The target is a DUF2188 domain-containing protein from Mycobacteriaceae, and the sequence used may represent one domain of it.

Target sequence: MSRPDINAGAWYLRARPDGSWDVCEPTTGEAYARVTGDPETGELRVSGDPIAGEAGAEAVRRFLRQFVP

The binder is a nanobody (VHH), numbered sequentially along its chain rather than by an antibody scheme.

Starting binder sequence: QVQLVQSGGGLVQAGGSLRLSCAASVRDGTISLMGWYRQAPGKQRELVADINLGGSTEYADSGKGRFTISRDNAKNTVYLQMNRLKPEDTAVYYCHALSIGEDSGDAWGQGTQVTVSS

In silico complex, binder last:
């Protein structure tokens, strides 16, 4: 299942083909961080700017929570 | 757009209880996740608890065993029962909802102050 973009307000998360998201400044589109999920463990890894990365990881966590049985 | 209206909150002595409520106003759509976050002065907003449409809950360690989240799906309303309150629970509490559909996204309530006096 492809992953959608996530509008997290202060940040816009652009889905990438590999299942990660770029954490982008919404007015410029510039990526400041990337959030990647480990497909085996479900753990999130963050790279890039620490502030943008943490905000992005929280947005991904919320997005994924909706699918937990 | 989803709108969230919070109620509850206020001043309570340590050891007391409060119940927070938050109603989502949605024209068309489904609220897949609802939850509560809090922010104390000088700190980042943190998760307190959330609950998804199927009833699965998650709690932050700070309130685990003392706080209970629940939702009424027919009313699109989420509740947070907070027991054995501590001064460290003092914060602004924000309701959160995640909607699904073409205009899916996060919505946040206006915030309500909870103050726990010693």
């Amino acid at each position: 299942m492809s992953r959608p973009d996530i509008n997290a307000g202060a940040w816009y998360l652009r889905a990438r083909p590999d299942g990660s998201w770029d954490v982008c400044e919404p007015t410029t589109g510039e990526a400041y961080a990337r959030v990647t999920g480990d497909p085996e463990t479900g753990e999130l890894r963050v790279s890039g700017d620490p502030i943008a990365g943490e905000a992005g990881a929280e947005a991904v966590r919320r997005f994924l929570r909706q699918f937990v049985p | 757009q989803v709108q969230l209206v919070q109620s509850g909150g206020g001043l309570v002595q340590a050891g007391g209880s409060l119940r927070l409520s938050c109603a989502a106003s949605v024209r068309d759509g489904t609220i897949s996740l609802m939850g509560w976050y809090r922010q104390a002065p000088g700190k980042q907003r943190e998760l307190v608890a959330d609950i998804n449409l199927g009833g699965s809950t998650e709690y932050a360690d700070s309130g685990k065993g003392r706080f209970t989240i629940s939702r009424d799906n027919a009313k699109n309303t989420v509740y947070l029962q907070m027991n054995r309150l501590k001064p460290e629970d003092t914060a602004v509490y924000y309701c959160h909802a995640l909607s699904i559909g073409e205009d899916s996204g996060d919505a946040w309530g206006q915030g309500t102050q909870v103050t726990v006096s010693s």

The starting design sits against an arginine-rich helix near the target's C-terminus. Binder D50 and E58 form salt bridges with target R61 and R65, and binder D106 pairs with target R62. All structures and changes in binding described here are predictions, not measurements. Each step modifies the baseline, the best design up to that point.

## Step 1: D50Y + S56D + L98F

In the binder's CDR2, D50 pairs with target R61 and R65, and S56 hydrogen-bonds to R65. L98 in CDR3 only grazes target R62, F63 and Q66. For the D50Y + S56D + L98F variant, predicted affinity declines sharply. No reliable binding pose emerges. Replacing a charge partner of the arginines with a bulky ring may be responsible, but the substitutions are not separated.

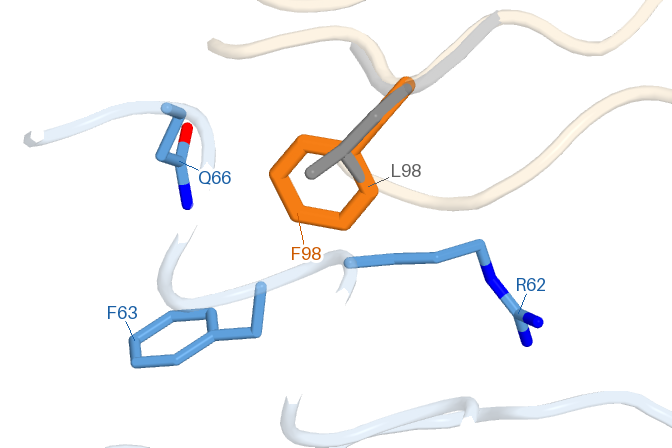
L98F, overlaid on the baseline pose near target R62, F63 and Q66, with the old side chain gray, the new one orange and target residues blue. Dashes in these pictures mark polar contacts in a single prediction; some don't hold up in repeat predictions, and the text doesn't count them.

## Step 2: D103P

Binder D103 in CDR3 has no stable contact with the target. D103P likely makes a tighter binder than the baseline, and it is carried forward. The proline rests against target D5, N7 and Y12. Binder S104 gains main-chain hydrogen bonds with target D5 and N7, and binder L98 settles against target F63. Proline probably stiffens CDR3 in a shape that pairs with the target's N-terminal loop, while removing a negative charge that could repel D5.

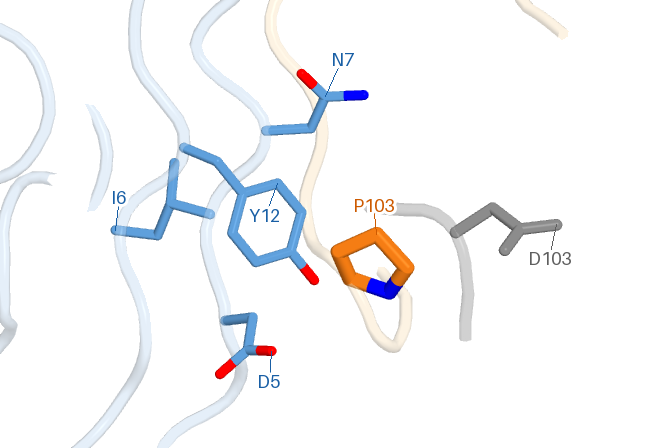
D103P, with the old binder overlaid on the new pose, near target D5, I6, N7 and Y12.

## Step 3: D106E

Binder D106 in CDR3 forms a salt bridge with target R62, contacts A8 and bonds to N7 through the main chain. The likely result of D106E is a gain in affinity, and it joins the baseline. Glutamate keeps these interactions and also lies against R62, as does binder framework residue Y37. The extra methylene plausibly adds packing against the arginine without giving up the charge pair.

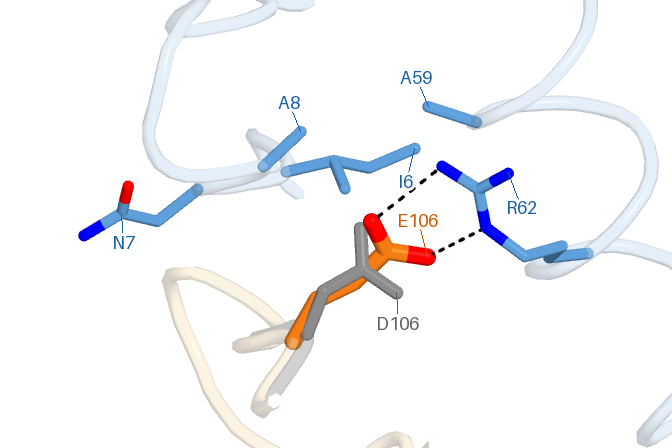
D106E beside target N7, A8 and R62.

## Step 4: S32T + P103D + S104A

Binder S32 in CDR1 hydrogen-bonds to target Q66. P103 rests on target D5, N7 and Y12, while S104 pairs with the D5 and N7 backbone and contacts F63. The combined change seems to hurt predicted binding badly. T32 still bonds to Q66, but neither D103 nor A104 holds onto the target. Reversing the proline substitution probably releases this part of CDR3, although the other substitutions may contribute.

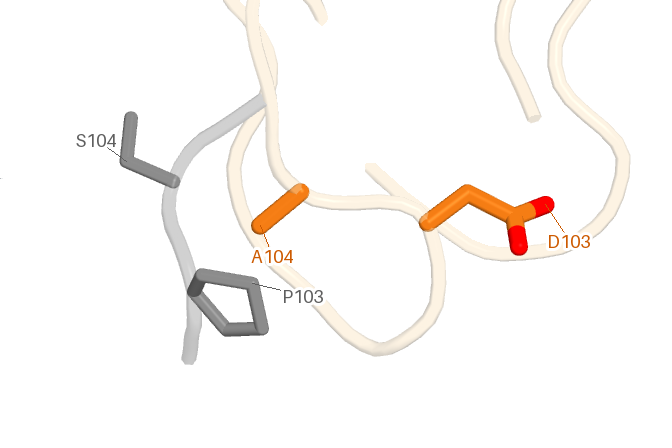
S104A and P103D, with the old binder overlaid on the new pose and no target residue close enough to draw.

## Step 5: S56N + P103T + S104R

Binder S56 hydrogen-bonds to target R65 and the P69 backbone, while P103 and S104 hold the target's N-terminal loop. For this variant, computed affinity falls steeply. N56 adds a hydrogen bond to R65 and a contact with V68, but T103 disengages and R104 only brushes target P4. The added CDR2 contacts apparently cannot offset the CDR3 losses, which again accompany removal of the proline.

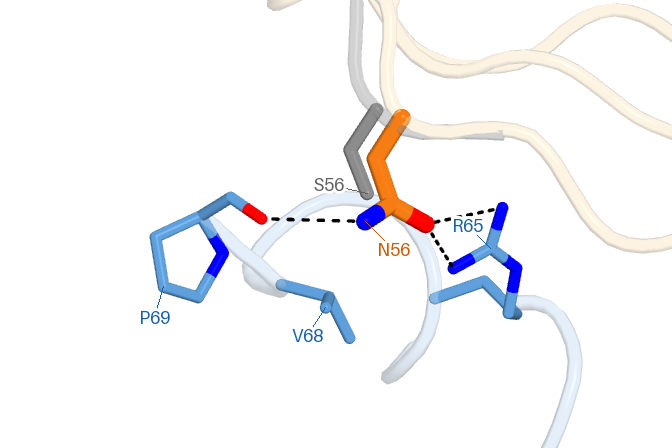
S56N beside target R65, V68 and P69.

## Step 6: L33Y + S56Y + E58M

Binder L33 in CDR1 lies against target R62 and R65. In CDR2, S56 bonds to target R65 and P69, and E58 forms a salt bridge with R65. These substitutions likely make a much looser binder, with no dependable pose. Adding aromatic bulk and removing an acid could both disturb the fit around R65, but their effects cannot be told apart.

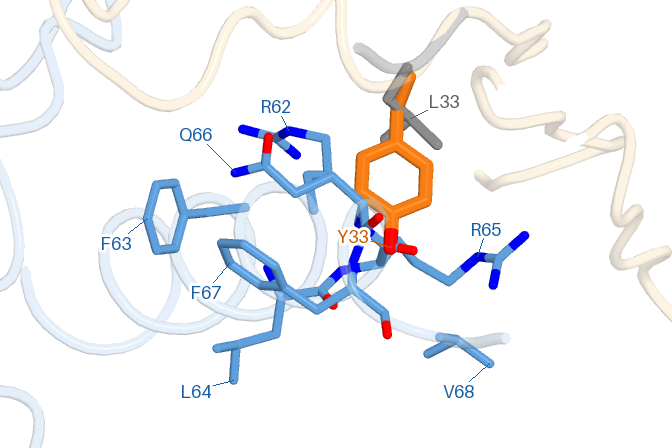
L33Y, overlaid on the baseline pose, near target R62, R65 and Q66.

## Step 7: G101W + S104M + G105T

In the binder's CDR3, G101 and G105 lightly touch target P4 and N7, respectively, and S104 pairs with the D5 and N7 backbone. The predicted result is a large loss in affinity. The variant cannot be placed on the target with confidence. Larger side chains may crowd the site or alter the shape of CDR3, though no single substitution can be blamed.

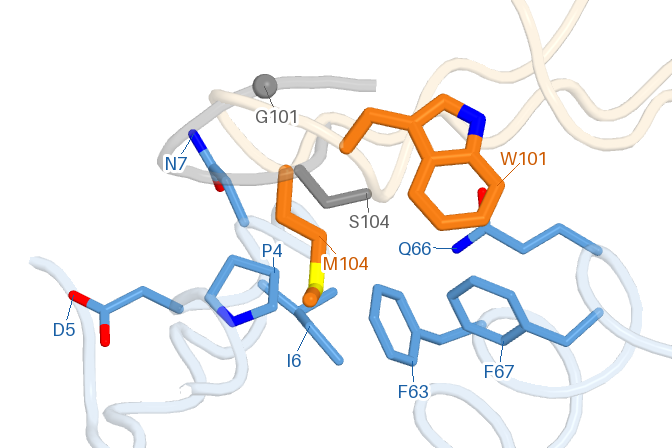
S104M and G101W, overlaid on the baseline pose, near target P4, D5, N7 and F63.

## Step 8: S32Y + S56P + G101N

Binder S32 bonds to target Q66, S56 bonds to R65 and P69, and G101 sits at the edge of P4. The change appears very damaging to modelled binding, and no convincing pose is found. Tyrosine may be too large beside Q66, and proline restricts the CDR2 backbone and lacks serine's hydrogen-bond donors. Neither explanation is isolated here.

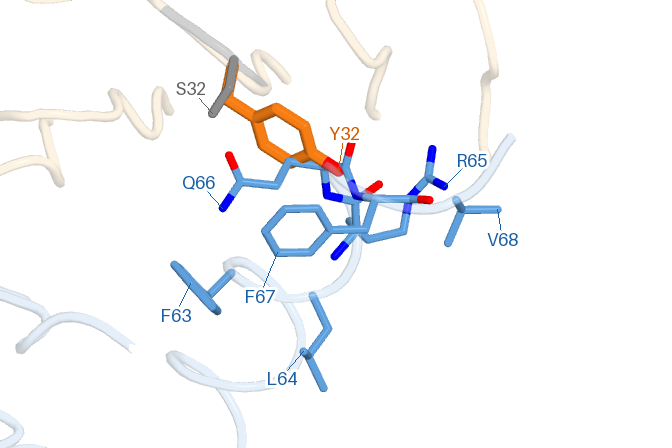
S32Y, overlaid on the baseline pose, near target R65, Q66 and F67.

## Step 9: G105D

Binder G105 in CDR3 makes only marginal contact with target N7. For the G105D variant, predicted affinity holds steady, and the baseline is retained. The aspartate forms a hydrogen bond with N7. That bond may simply replace interactions with water, leaving little net benefit.

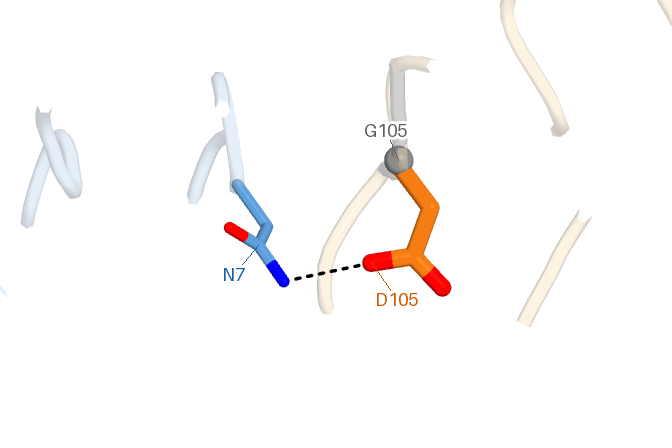
G105D beside target N7.

## Step 10: L98Y

Binder L98 in CDR3 rests against target F63. L98Y is expected to make a far looser binder than the baseline. Tyrosine reaches target R62 and Q66 as well as F63, but binder L33 loses its contact with R62, N52 its contact with Q66, and S56 its bond to P69. The ring probably wedges CDR1 and CDR2 out of position, consistent with the poor prediction for the L98F-containing variant in step 1.

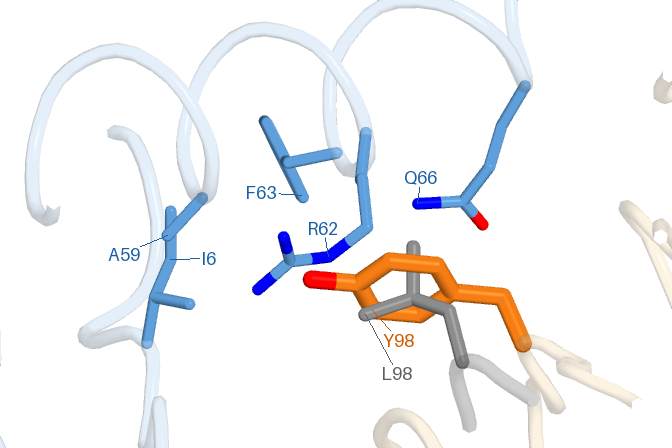
L98Y among target R62, F63 and Q66.

## Step 11: S32T

Binder S32 lies against target Q66 and hydrogen-bonds to it. The likely result of S32T alone is a substantial loss in affinity. Threonine preserves both interactions, yet more distant contacts disappear: binder S56 with target P69, L98 with F63, and P103 with D5. The local contacts do not explain the loss, though the added methyl group may shift the whole binder. This substitution could therefore also have contributed in step 4.

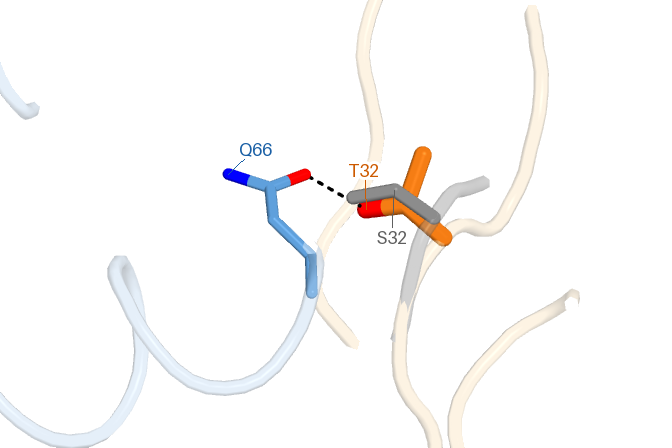
S32T beside target Q66.

## Step 12: S104T

Binder S104 pairs with the backbone of target D5 and N7 and contacts F63. S104T seems to do little to predicted binding and is not adopted. Threonine keeps these interactions and adds contact with target I6, while binder framework residues Y37 and W108 lose contact with R62. The gains and losses may cancel.

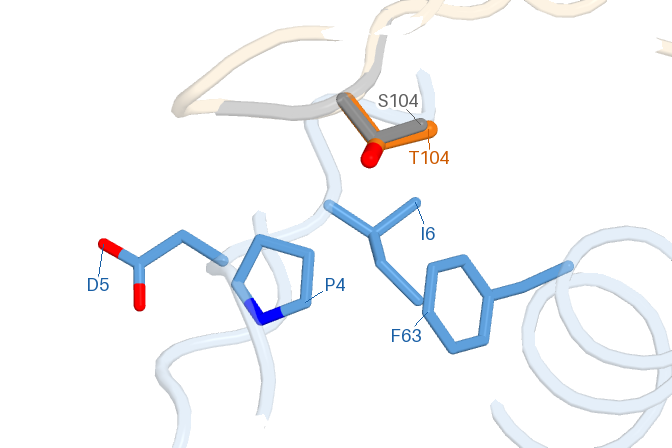
S104T among target P4, D5, I6 and F63.

## Step 13: I51W + E58D + S104V

In the binder's CDR2, I51 is only just in reach of target R65, and E58 forms a salt bridge with it. S104 holds the target's N-terminal loop. For this variant, computed affinity drops markedly, and no trustworthy pose results. Tryptophan may distort CDR2, or the shorter acid may reach R65 poorly. Valine is close in size to the tolerated threonine, but its lack of a hydroxyl is not tested separately.

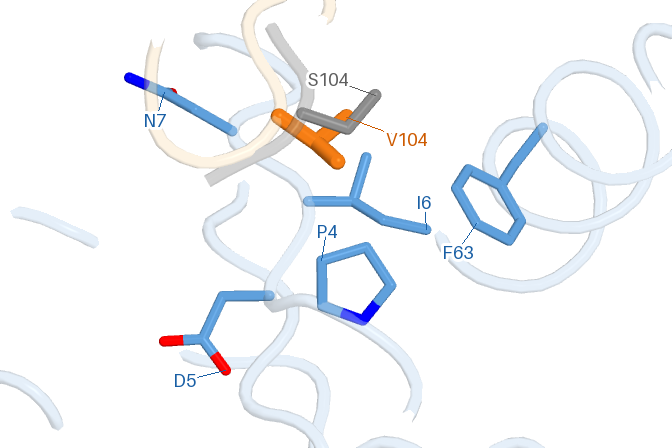
S104V, overlaid on the baseline pose, near target D5, I6, N7 and F63.

## Step 14: E102R + S104A + G105D

Binder E102 and G105 skim target P4 and N7, respectively, while S104 bonds to the D5 and N7 backbone and contacts F63. Together the substitutions likely make a tighter binder, and all three enter the baseline.

R102 lies along target P4 and hydrogen-bonds to the S2 backbone, and D105 bonds to N7. A104 retains the serine's contacts, so the hydroxyl appears dispensable. Because G105D alone is neutral, the arginine's reach is a plausible source of the gain, but it is not isolated from S104A or from a joint effect.

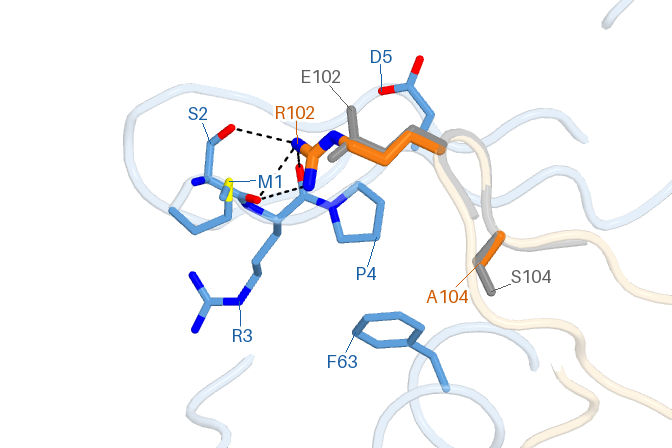
S104A and E102R near target S2, P4, D5 and F63.

## Step 15: N52Q

Binder N52 in CDR2 hydrogen-bonds to the backbone of target R65 and V68 and lies against Q66. The predicted result of N52Q is a severe loss in affinity, with no well-defined pose. Glutamine offers the same amide one methylene farther out. The target's backbone at the end of the helix probably requires asparagine's shorter reach.

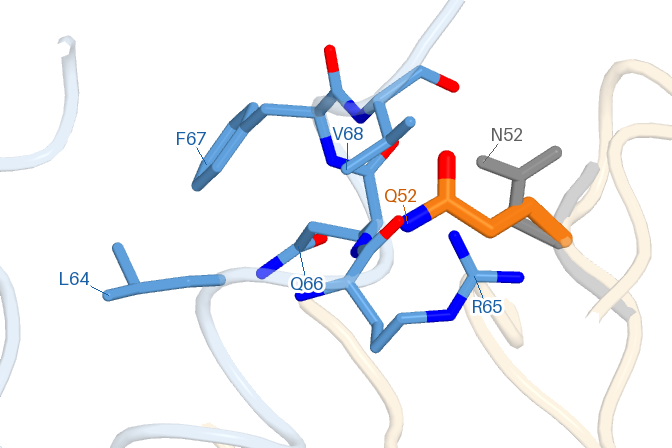
N52Q, overlaid on the baseline pose, near target R65, Q66 and V68.

## Step 16: L33F

Binder L33 in CDR1 sits against target R62 and R65. L33F seems to hurt modelled binding greatly, and the complex is no longer placed reliably. The space between these arginines likely suits leucine but not a rigid aromatic ring, which would also fit the outcome of the L33Y-containing variant in step 6.

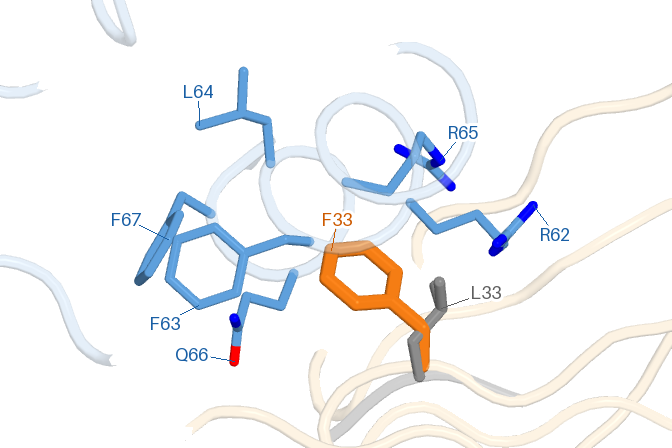
L33F, overlaid on the baseline pose, near target R62, R65 and Q66.

## Step 17: D50Q

Binder D50 in CDR2 contacts target R65 and forms a salt bridge with it. For the D50Q variant, predicted affinity declines strongly. Glutamine still touches R65, but the salt bridge is gone. Binder L33 shifts from target R62 toward Q66, and S32 no longer lies closely against Q66. The negative charge probably anchors this region, and D50Y in step 1 removes it too.

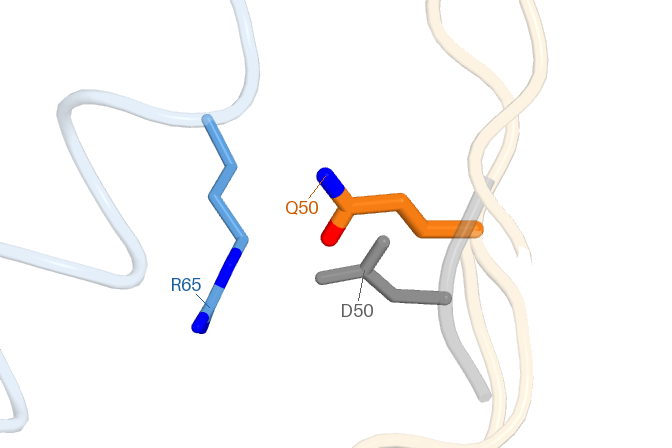
D50Q beside target R65.

## Step 18: S32A

Binder S32 both contacts and hydrogen-bonds to target Q66. S32A likely makes the binder neither tighter nor looser, and the baseline stands. Alanine keeps the contact but cannot form the side-chain hydrogen bond. Alongside the threonine result, this suggests that small size matters more here than the hydroxyl.

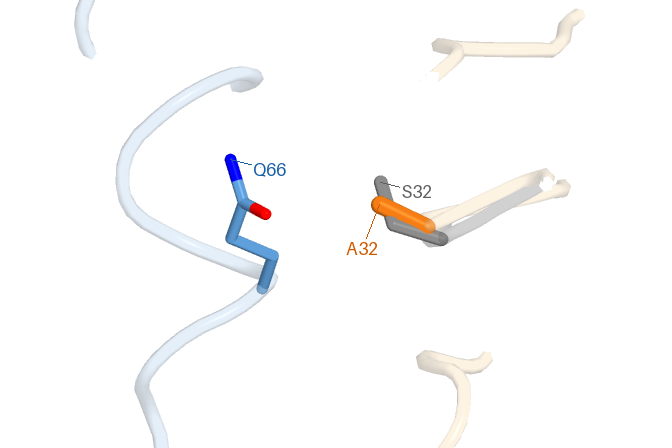
S32A beside target Q66.

## The best design

The best design is the baseline from step 14, carrying E102R + D103P + S104A + G105D + D106E, all in CDR3. Its interface is modelled with confidence, and its predicted binding is far better than that of the starting design.

Final binder sequence: QVQLVQSGGGLVQAGGSLRLSCAASVRDGTISLMGWYRQAPGKQRELVADINLGGSTEYADSGKGRFTISRDNAKNTVYLQMNRLKPEDTAVYYCHALSIGRPADEAWGQGTQVTVSS

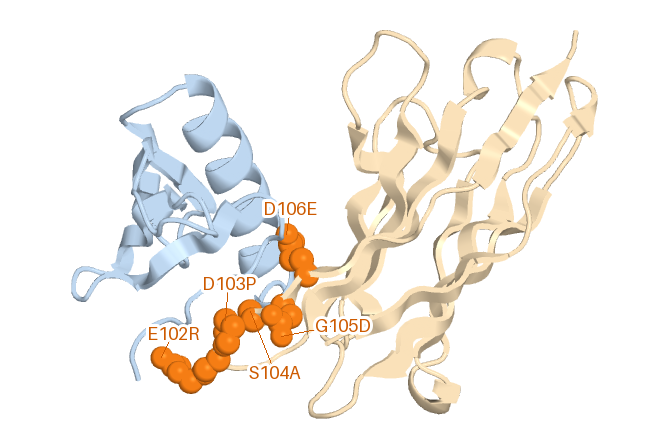
The final complex, with the target pale blue, the binder pale orange and side chains that differ from the start as orange spheres.

## What the target favors

The predictions favor a binder that holds both the target's helix and its N-terminal loop. At the helix, target R65 calls for an acid at binder position 50, and R62 is better served by glutamate than aspartate at 106. Close fit matters as well: serine or alanine at 32 beside target Q66, leucine at 33 and 98 against the arginines and F63, and asparagine at 52 against the R65 and V68 backbone. Binder S56 and E58 also contact R65, but they are varied only in combinations.

At the N-terminal loop, the predictions favor proline at binder position 103 and a small residue at 104 (serine, threonine or alanine), whose main chain pairs with target D5 and N7. Arginine at 102 and aspartate at 105 extend this contact and are favored in combination with A104.

The predictions disfavor aromatic rings at 33 and 98, even modest enlargement at 32 or 52, neutralizing D50 and removing P103. As L98Y and G105D illustrate, a new contact alone does not ensure a predicted gain in binding.